A nanobody against an Alphaproteobacteria methyltransferase

This site on an S-adenosyl-L-methionine methyltransferase from Alphaproteobacteria posed a problem of mixed chemistry. Its largely helical surface set leucine, proline, alanine and phenylalanine close to acidic side chains and arginines, so a binder had to cover nonpolar patches while accommodating both kinds of charge. All structures and binding effects described here were computed, not observed.

The target sequence: MSRLDSAIRRLQAQRACLNAAAEAVADRPGVVFELGLGNGRTYDHLRESCAGREIFVFERQVAAHPDCVPDDAHLYLGDVLETLPQAAERFAGQVALLHADIGTGDAARNARLAGAIQPFLPHLLVPGGIAVTDQEMPWPDAEQVALPDGVAPGRYFLYRRVSD

The starting nanobody: QVQLVESGGGLVQPGGSLRLSCVDSRSSSNIYAKNWYRQAPGKERELVAALFRNGFALYADSVKGRFTISRDNAKNTVYLQMRDLKPEDTAVYYCNLFDVDAEDDDPWGQGTQVTVSS

Predicted structure:
């Protein structure tokens, strides 16, 4: 598999998972959280697939094209372990869709960071809300949602907060 | 290597209270969260409470409203105040510090046993 083929498969998987999550929460209230901006591709896609929802982006360093950067009111700039607790005070039970794209080349750090973020998911999500993650982040009563057709297991994870 | 020392456990009747303490000798600005975990025999270790640097606290649903996490930075101590204890709270309780820049997790200490029994 070429590096180009691998990149195409990764982007197709991300798009498929975000589309499935956006559809699954379409009739639920709430905002969108984008953990990790990167070059802004998934944020830009979420603006289309979740049209009408506010999207809040969490990023340490903005490197995306200016057209794919949210305004200051929708940007939590800093370490996610500082900014997510701040957002959690405001948005408890108000997030329809959370996308976490936090992975780096350091698998051990990814797992530690994912473990620190995971407790926020059931706190933030609306009932029936969905987390789309690039790391395993289950919580005790999370529903693991089936991946879309063509998405290989082990790279992306979909979790739903079960309705109270 | 840093060692966390848990204390304050014991035997208590249902409905009782205990306060757990965790002393951390490490002075590091990279500690973003101070956590309490518990592990009952034959079960996986589970997060009970987390206290973040800005003072925000998260609790497992099973303890929400009964447990309070707090800290005394002058004493390098984090506390878990447990009220209205139930038999299902019986476990060994561990503290843990999250350092985002650490290369390895800190080793778990011996913990402190909490037993809720008539």
């Amino acid at each position: 598999m070429s590096r180009l083929d691998s990149a195409i498969r990764r982007l197709q998987a991300q798009r498929a998972c975000l589309n499935a999550a956006a559809e699954a929460v379409a009739d639920r209230p709430g905002v969108v959280f984008e953990l990790g901006l990167g070059n802004g591709r998934t944020y830009d896609h979420l603006r289309e697939s979740c049209a009408g929802r506010e999207i809040f982006v969490f990023e340490r360093q903005v490197a995306a094209h200016p057209d794919c950067v949210p305004d200051d009111a929708h940007l939590y700039l800093g370490d996610v372990l500082e900014t997510l607790p701040q957002a959690a005070e405001r948005f408890a039970g108000q997030v329809a869709l959370l996308h976490a794209d936090i992975g780096t080349g350091d698998a051990a750090r990814n797992a530690r960071l994912a473990g620190a973020i995971q407790p926020f998911l059931p706190h933030l999500l609306v009932p029936g809300g969905i987390a789309v993650t690039d790391q395993e982040m289950p919580w005790p009563d999370a529903e693991q949602v089936a991946l879309p057709d063509g998405v290989a297991p082990g790279r992306y994870f979909l979790y739903r907060r079960v309705s109270d | 290597q840093v060692q966390l020392v848990e204390s304050g456990g014991g035997l208590v009747q249902p409905g009782g209270s205990l306060r757990l303490s965790c002393v951390d000798s490490r002075s590091s600005s990279n500690i973003y969260a101070k956590n309490w975990y518990r592990q009952a025999p034959g079960k996986e270790r589970e997060l009970v409470a987390a206290l973040f640097r800005n003072g925000f606290a998260l609790y497992a649903d099973s303890v929400k409203g009964r447990f309070t996490i707090s800290r005394d930075n002058a004493k390098n101590t984090v506390y878990l105040q447990m009220r209205d204890l139930k038999p299902e709270d019986t476990a060994v309780y561990y503290c843990n510090l999250f350092d985002v820049d650490a290369e390895d997790d800190d080793p778990w200490g011996q913990g402190t046993q909490v037993t809720v029994s008539s």

Residues were numbered sequentially along each chain, not by an antibody scheme. At the outset, the nanobody's CDR2 and framework Leu47 covered the nonpolar surface around target Pro85, Pro119 and Phe120. CDR1 lay by target Asp79, Leu81 and Glu82, while CDR3 reached target Arg109 and Arg112. This design served as the current lead until another surpassed it.

1. Arginine in place of Ala33 and methionine in place of Lys34, both in CDR1, were expected to reduce affinity sharply. Neither original residue had held a lasting contact with the target, and the variant could not be docked reliably, so the contacts offered no explanation. The swaps may have crowded the interface or disturbed the loop's support.

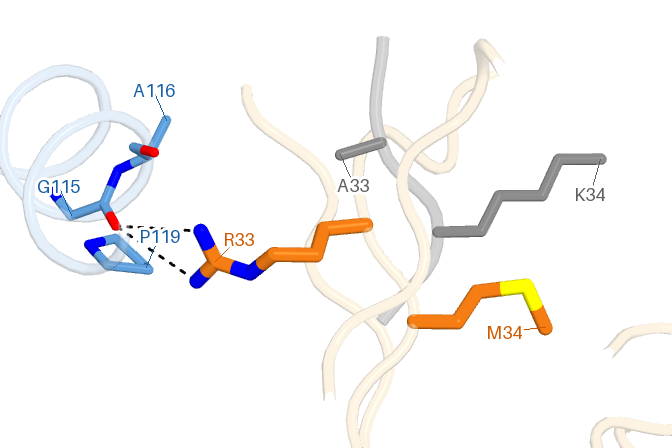
Arginine in place of Ala33 and methionine in place of Lys34 near target Gly115, Ala116 and Pro119, with old side chains gray, new ones orange and target residues blue. Throughout, dashed lines are the polar contacts of just the one model drawn; some don't hold up in repeat predictions, and the text doesn't count them.

2. With arginine in place of Tyr32 in CDR1 and isoleucine in place of Phe98 in CDR3, affinity was expected to fall. The tyrosine had rested against target Asp79, Leu81 and Glu82, and the phenylalanine against target Leu81, Arg112 and Ala116. Both rings bordering that leucine went at once, and with the new binding geometry uncertain, neither swap could be singled out.

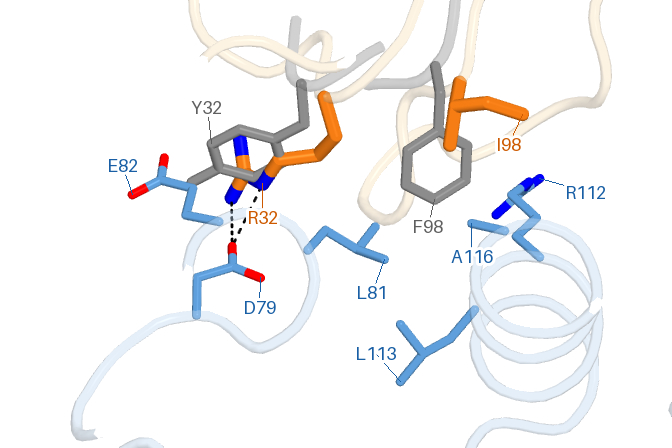
Arginine in place of Tyr32 and isoleucine in place of Phe98, with target Asp79, Leu81, Glu82, Arg112 and Ala116.

3. Glutamine in place of Arg53 in CDR2 was expected to leave affinity about the same. The arginine had formed a salt bridge with target Glu82, whereas glutamine found no regular partner. The bridge apparently contributed little, as often happens when water competes for an ion pair. The starting design remained the current lead.

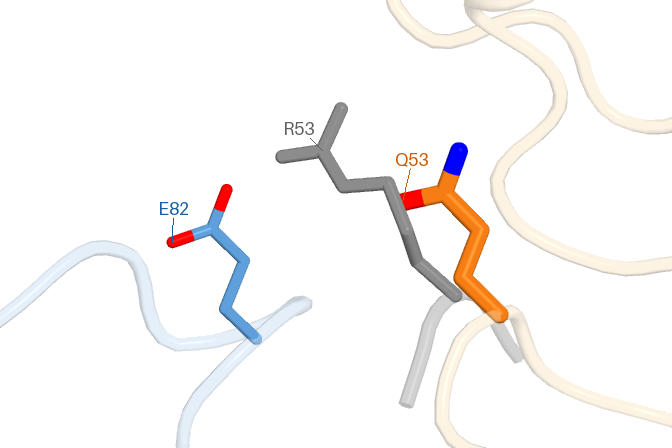
Glutamine in place of Arg53, beside target Glu82.

4. Tyrosine in place of Phe56 in CDR2 was expected to cause a large loss of affinity. The phenylalanine had nestled among target Pro85, Ala88, Glu89, Phe120 and His123, and the variant had no dependable placement. Since only a hydroxyl was added, this pocket probably lacked either the room or a hydrogen-bonding partner for it.

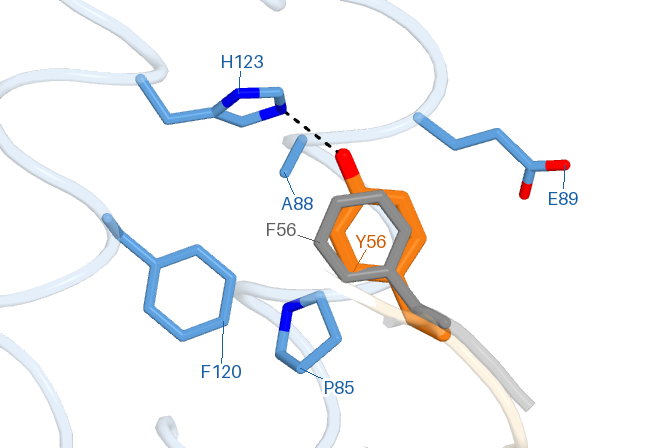
Tyrosine in place of Phe56, among target Pro85, Ala88, Glu89, Phe120 and His123.

5. Glutamate in place of Leu58 in CDR2, together with threonine in place of Val100 in CDR3, was expected to reduce affinity greatly. The leucine had covered target Pro119, Phe120 and His123. The valine had touched target Leu81 and hydrogen-bonded through its backbone to target Arg109. No clear binding mode emerged. Both swaps put polar groups against nonpolar surface, and burying a carboxylate would plausibly be costly, but their effects were not separated.

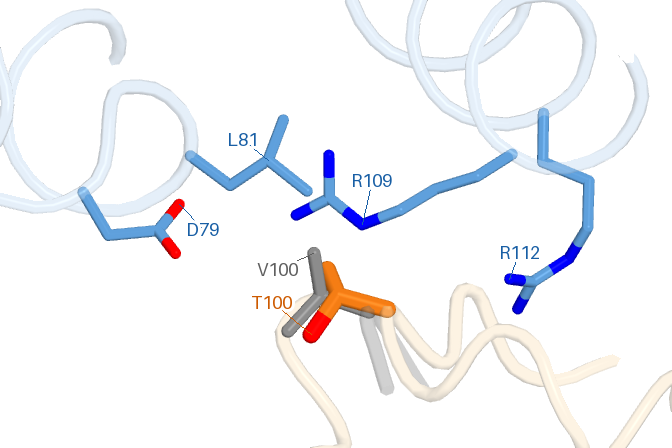
Threonine in place of Val100, laid onto the earlier design's pose, with target Asp79, Leu81, Arg109 and Arg112.

6. Serine in place of both Phe52 and Phe56 brought a steep drop in expected affinity. These CDR2 rings had shared target Pro85 and Phe120, with Phe56 extending to target Ala88, Glu89 and His123. Serines are too small and polar to cover such a surface, which probably explained why the model could not settle on a complex.

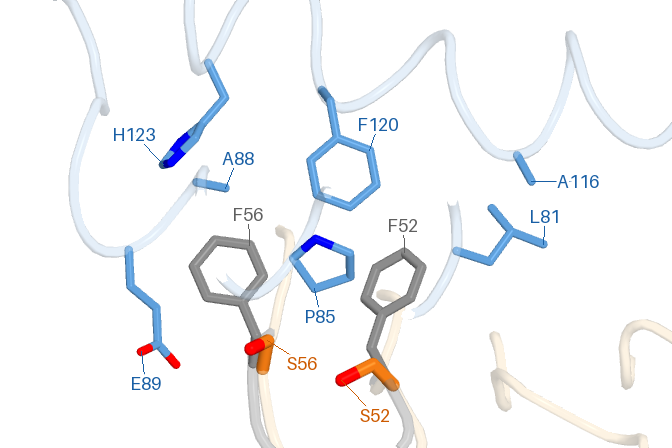
Serine in place of Phe52 and Phe56, laid onto the earlier design's pose, with target Pro85, Ala88, Glu89, Phe120 and His123.

7. Tyrosine in place of Phe56, now paired with arginine in place of Ala102 in CDR3, was expected to reduce affinity heavily. The alanine's backbone had hydrogen-bonded to target Arg112, and the variant's orientation was unresolved. A positive charge there might repel the target arginine, but tyrosine alone had already incurred a large predicted loss, so little could be learned about position 102.

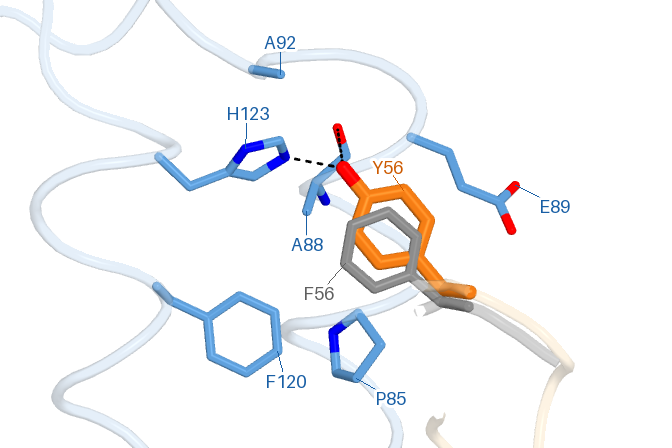
Tyrosine in place of Phe56, with target Pro85, Ala88, Glu89, Ala92, Phe120 and His123.

8. For proline in place of Leu58 and leucine in place of Phe98, the expectation was much lower affinity. The originals had lain against target Pro119, Phe120 and His123 and against target Leu81, Arg112 and Ala116, respectively. No trustworthy complex was obtained. Proline could have distorted the nanobody backbone, and leucine lacks the flat face of a ring, so either might have been responsible.

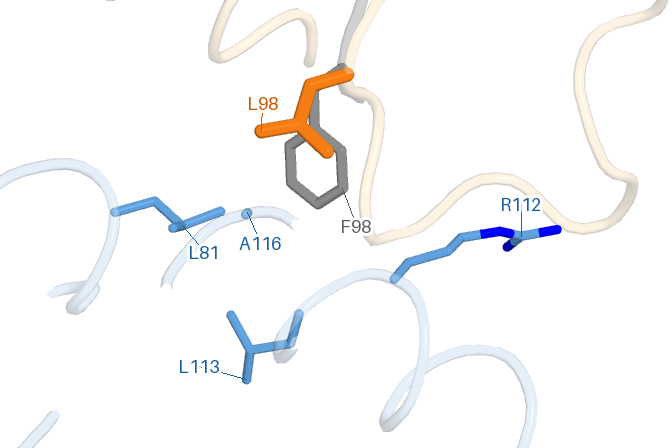
Leucine in place of Phe98, near target Leu81, Arg112, Leu113 and Ala116.

9. Tyrosine in place of Asp105 in CDR3 was expected to reduce affinity. The aspartate had leaned against target Arg112 and formed a salt bridge with it, while the tyrosine's position remained uncertain. Lost charge, added bulk or a change in loop shape could each have contributed. The starting design was still the current lead.

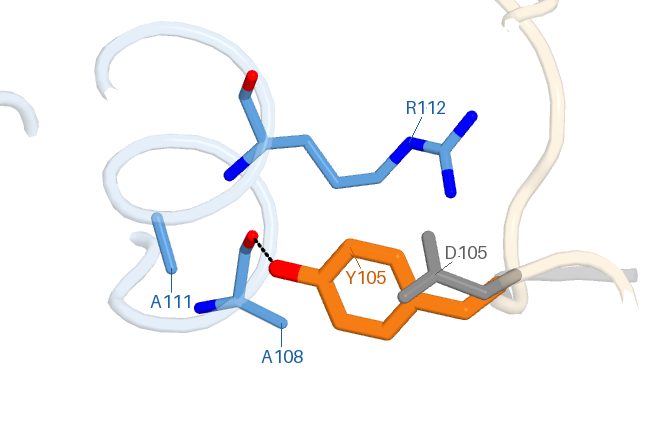
Tyrosine in place of Asp105, near target Ala108, Ala111 and Arg112.

10. Asparagine in place of Arg53 and threonine in place of Glu103 were expected to enhance affinity. In CDR2, the salt bridge to target Glu82 disappeared without a stable replacement. In CDR3, Thr103 just grazed target Arg112, where the glutamate had made no lasting contact, and the nanobody's Asp105 lost its bridge to that arginine. These contacts did not explain the gain, though they suggested that neither bridge was essential. Both swaps were carried forward as the current lead.

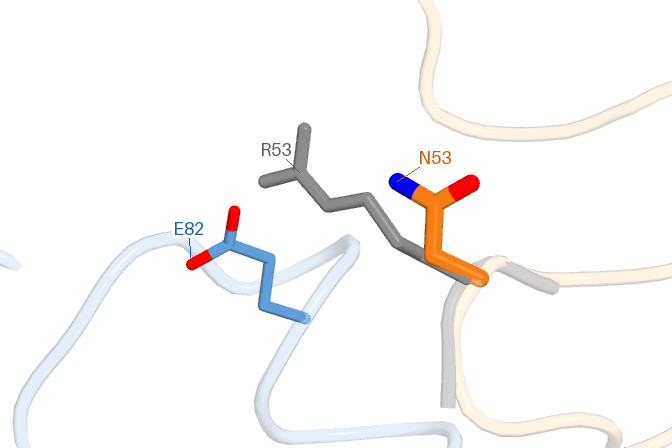
Asparagine in place of Arg53, beside target Glu82.

11. Isoleucine in place of Tyr32 and threonine in place of Phe52 were expected to cut affinity severely. In the current lead, Tyr32 lay along target Asp79, Leu81 and Glu82 and hydrogen-bonded to the aspartate, while Phe52 covered target Pro85 and Phe120. The variant could not be positioned with confidence. Isoleucine offers the acids no hydrogen bond and threonine covers less than a ring, and either shortfall could have mattered.

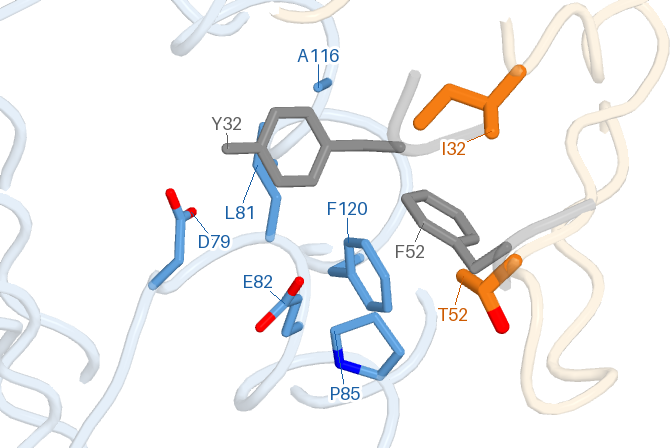
Isoleucine in place of Tyr32 and threonine in place of Phe52, laid onto the earlier design's pose, with target Asp79, Leu81, Glu82, Pro85 and Phe120.

12. Tyrosine in place of both Val100 and Asp104 in CDR3 was expected to lower affinity by a wide margin. The valine had been tucked among target Leu81, Arg109, Arg112 and Leu113, whereas the aspartate had no consistent partner. A ring may have been too large for the valine's niche, although the paired swaps and an ill-defined complex left that unproven.

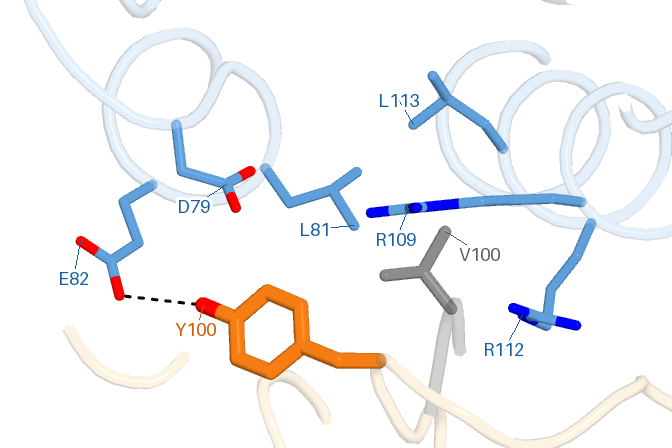
Tyrosine in place of Val100, with target Asp79, Leu81, Glu82, Arg109, Arg112 and Leu113.

13. With arginine in place of Phe52 and isoleucine in place of Val100, expected affinity fell far below that of the current lead. No convincing arrangement replaced the old contacts. Isoleucine added only a methylene beside target Leu81 and Leu113, while arginine brought charge to nonpolar target Pro85 and Phe120. The latter seemed the harsher change, but neither was tested alone.

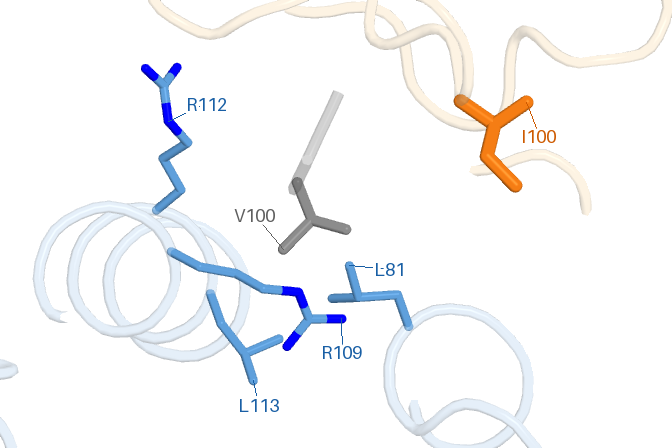
Isoleucine in place of Val100, laid onto the earlier design's pose, with target Leu81, Arg109, Arg112 and Leu113.

14. Aspartate in place of Phe52 and glutamate in place of Asp99 were expected to reduce affinity drastically. Asp99 in CDR3 had only brushed target Arg112, and its replacement kept the charge. The variant's docking was unreliable, plausibly because a short carboxylate could not stand in for a ring against target Pro85 and Phe120, though a contribution from Glu99 could not be excluded.

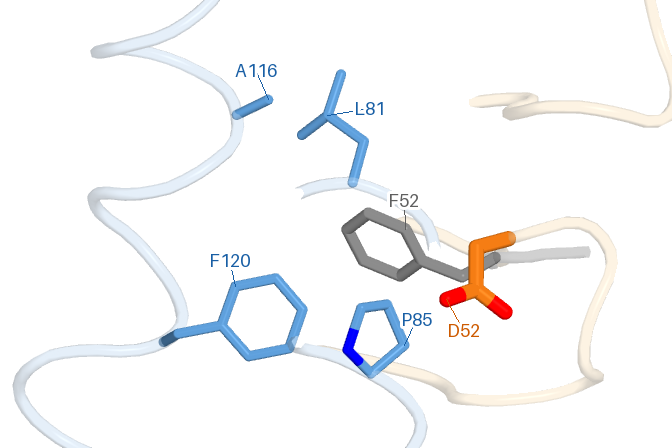
Aspartate in place of Phe52, laid onto the earlier design's pose, with target Leu81, Pro85, Ala116 and Phe120.

15. Arginine in place of Tyr32, on its own, was expected to enhance affinity. It kept the tyrosine's contacts with target Asp79, Leu81 and Glu82, and exchanged the hydrogen bond to Asp79 for salt bridges to both acids. Its aliphatic stem and charged tip appeared well matched to this mixed patch. Elsewhere, the nanobody's Asn53 gained a hydrogen bond to target Glu82, and the backbones of Asp99 and Val100 bonded to target Arg112 and Arg109, respectively. Val100 also lost its packing against target Leu81, Arg109 and Leu113. This became the current lead, and it cast suspicion on Ile98 in design 2, although that design had a different background.

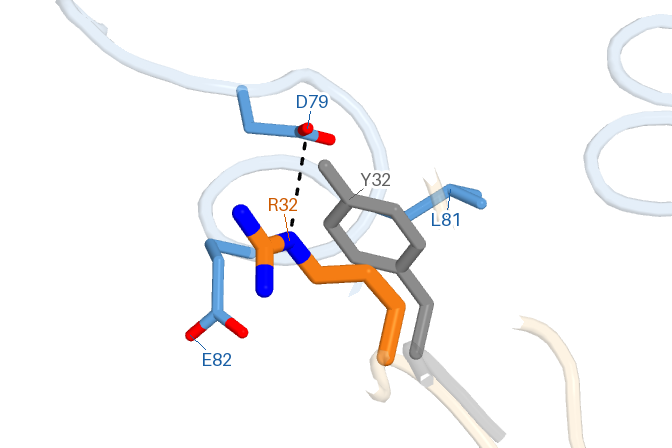
Arginine in place of Tyr32, with target Asp79, Leu81 and Glu82.

16. Serine in place of Ala33 and tyrosine in place of Phe52 were together expected to enhance affinity. Serine, like alanine, stayed out of regular contact with the target, and tyrosine kept the ring against target Pro85 and Phe120. The unchanged contacts explained neither the gain nor which swap supplied it. Position 52 did appear to accommodate a hydroxyl, unlike position 56. Both swaps were kept.

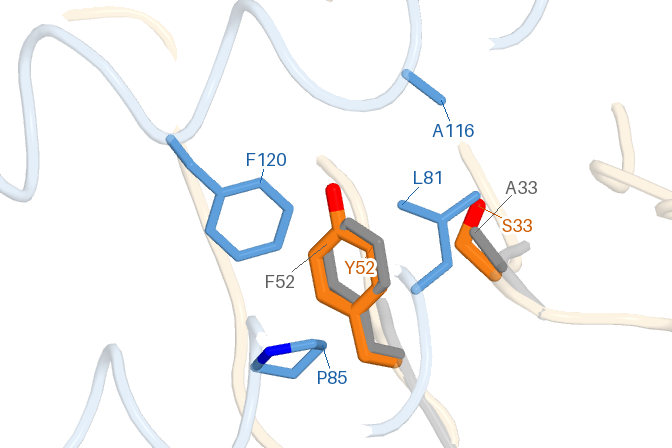
Serine in place of Ala33 and tyrosine in place of Phe52, with target Leu81, Pro85, Ala116 and Phe120.

Design 16 was the best overall, carrying Arg32, Ser33, Tyr52, Asn53 and Thr103. Its interface was modelled with confidence, and its expected affinity was far above that of the start.

The final nanobody: QVQLVESGGGLVQPGGSLRLSCVDSRSSSNIRSKNWYRQAPGKERELVAALYNNGFALYADSVKGRFTISRDNAKNTVYLQMRDLKPEDTAVYYCNLFDVDATDDDPWGQGTQVTVSS

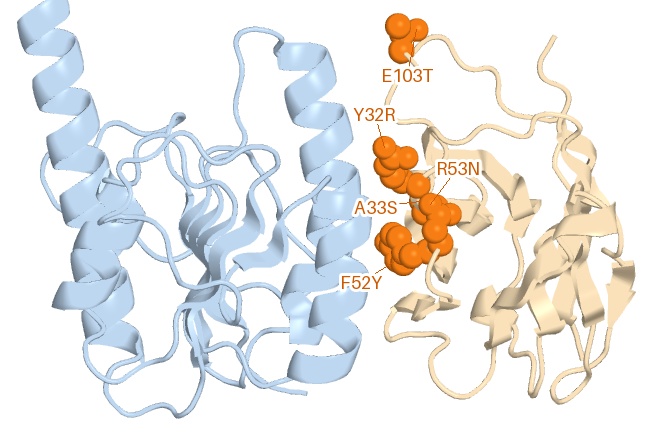
The whole final complex, with the target pale blue, the nanobody pale orange and side chains that differ from the start as orange spheres.

For this target, the predictions favored a nonpolar core with charge matched at its edge. The nanobody's core comprised a ring at 52, phenylalanine at 56, and Leu47 and Leu58, spread over target Pro85, Pro119, Phe120 and His123. Phe98 covered target Leu81, Arg112 and Ala116. At the acidic edge, arginine was favored at 32 to reach target Asp79 and Glu82, with neutral asparagine sufficient at 53. CDR3 held the target arginines largely through the backbone at 99, 100 and 102, with Asp104 resting against target Arg112.

The clearest changes to avoid, by these predictions, were tyrosine at 56 and at 105, each unfavorable alone. Small or charged residues at 52, and replacements of Leu58, Phe98 or Val100, also fared poorly, though always alongside another swap. One possible liability remained untested: framework Asp61 lay close to the like-charged target Asp141.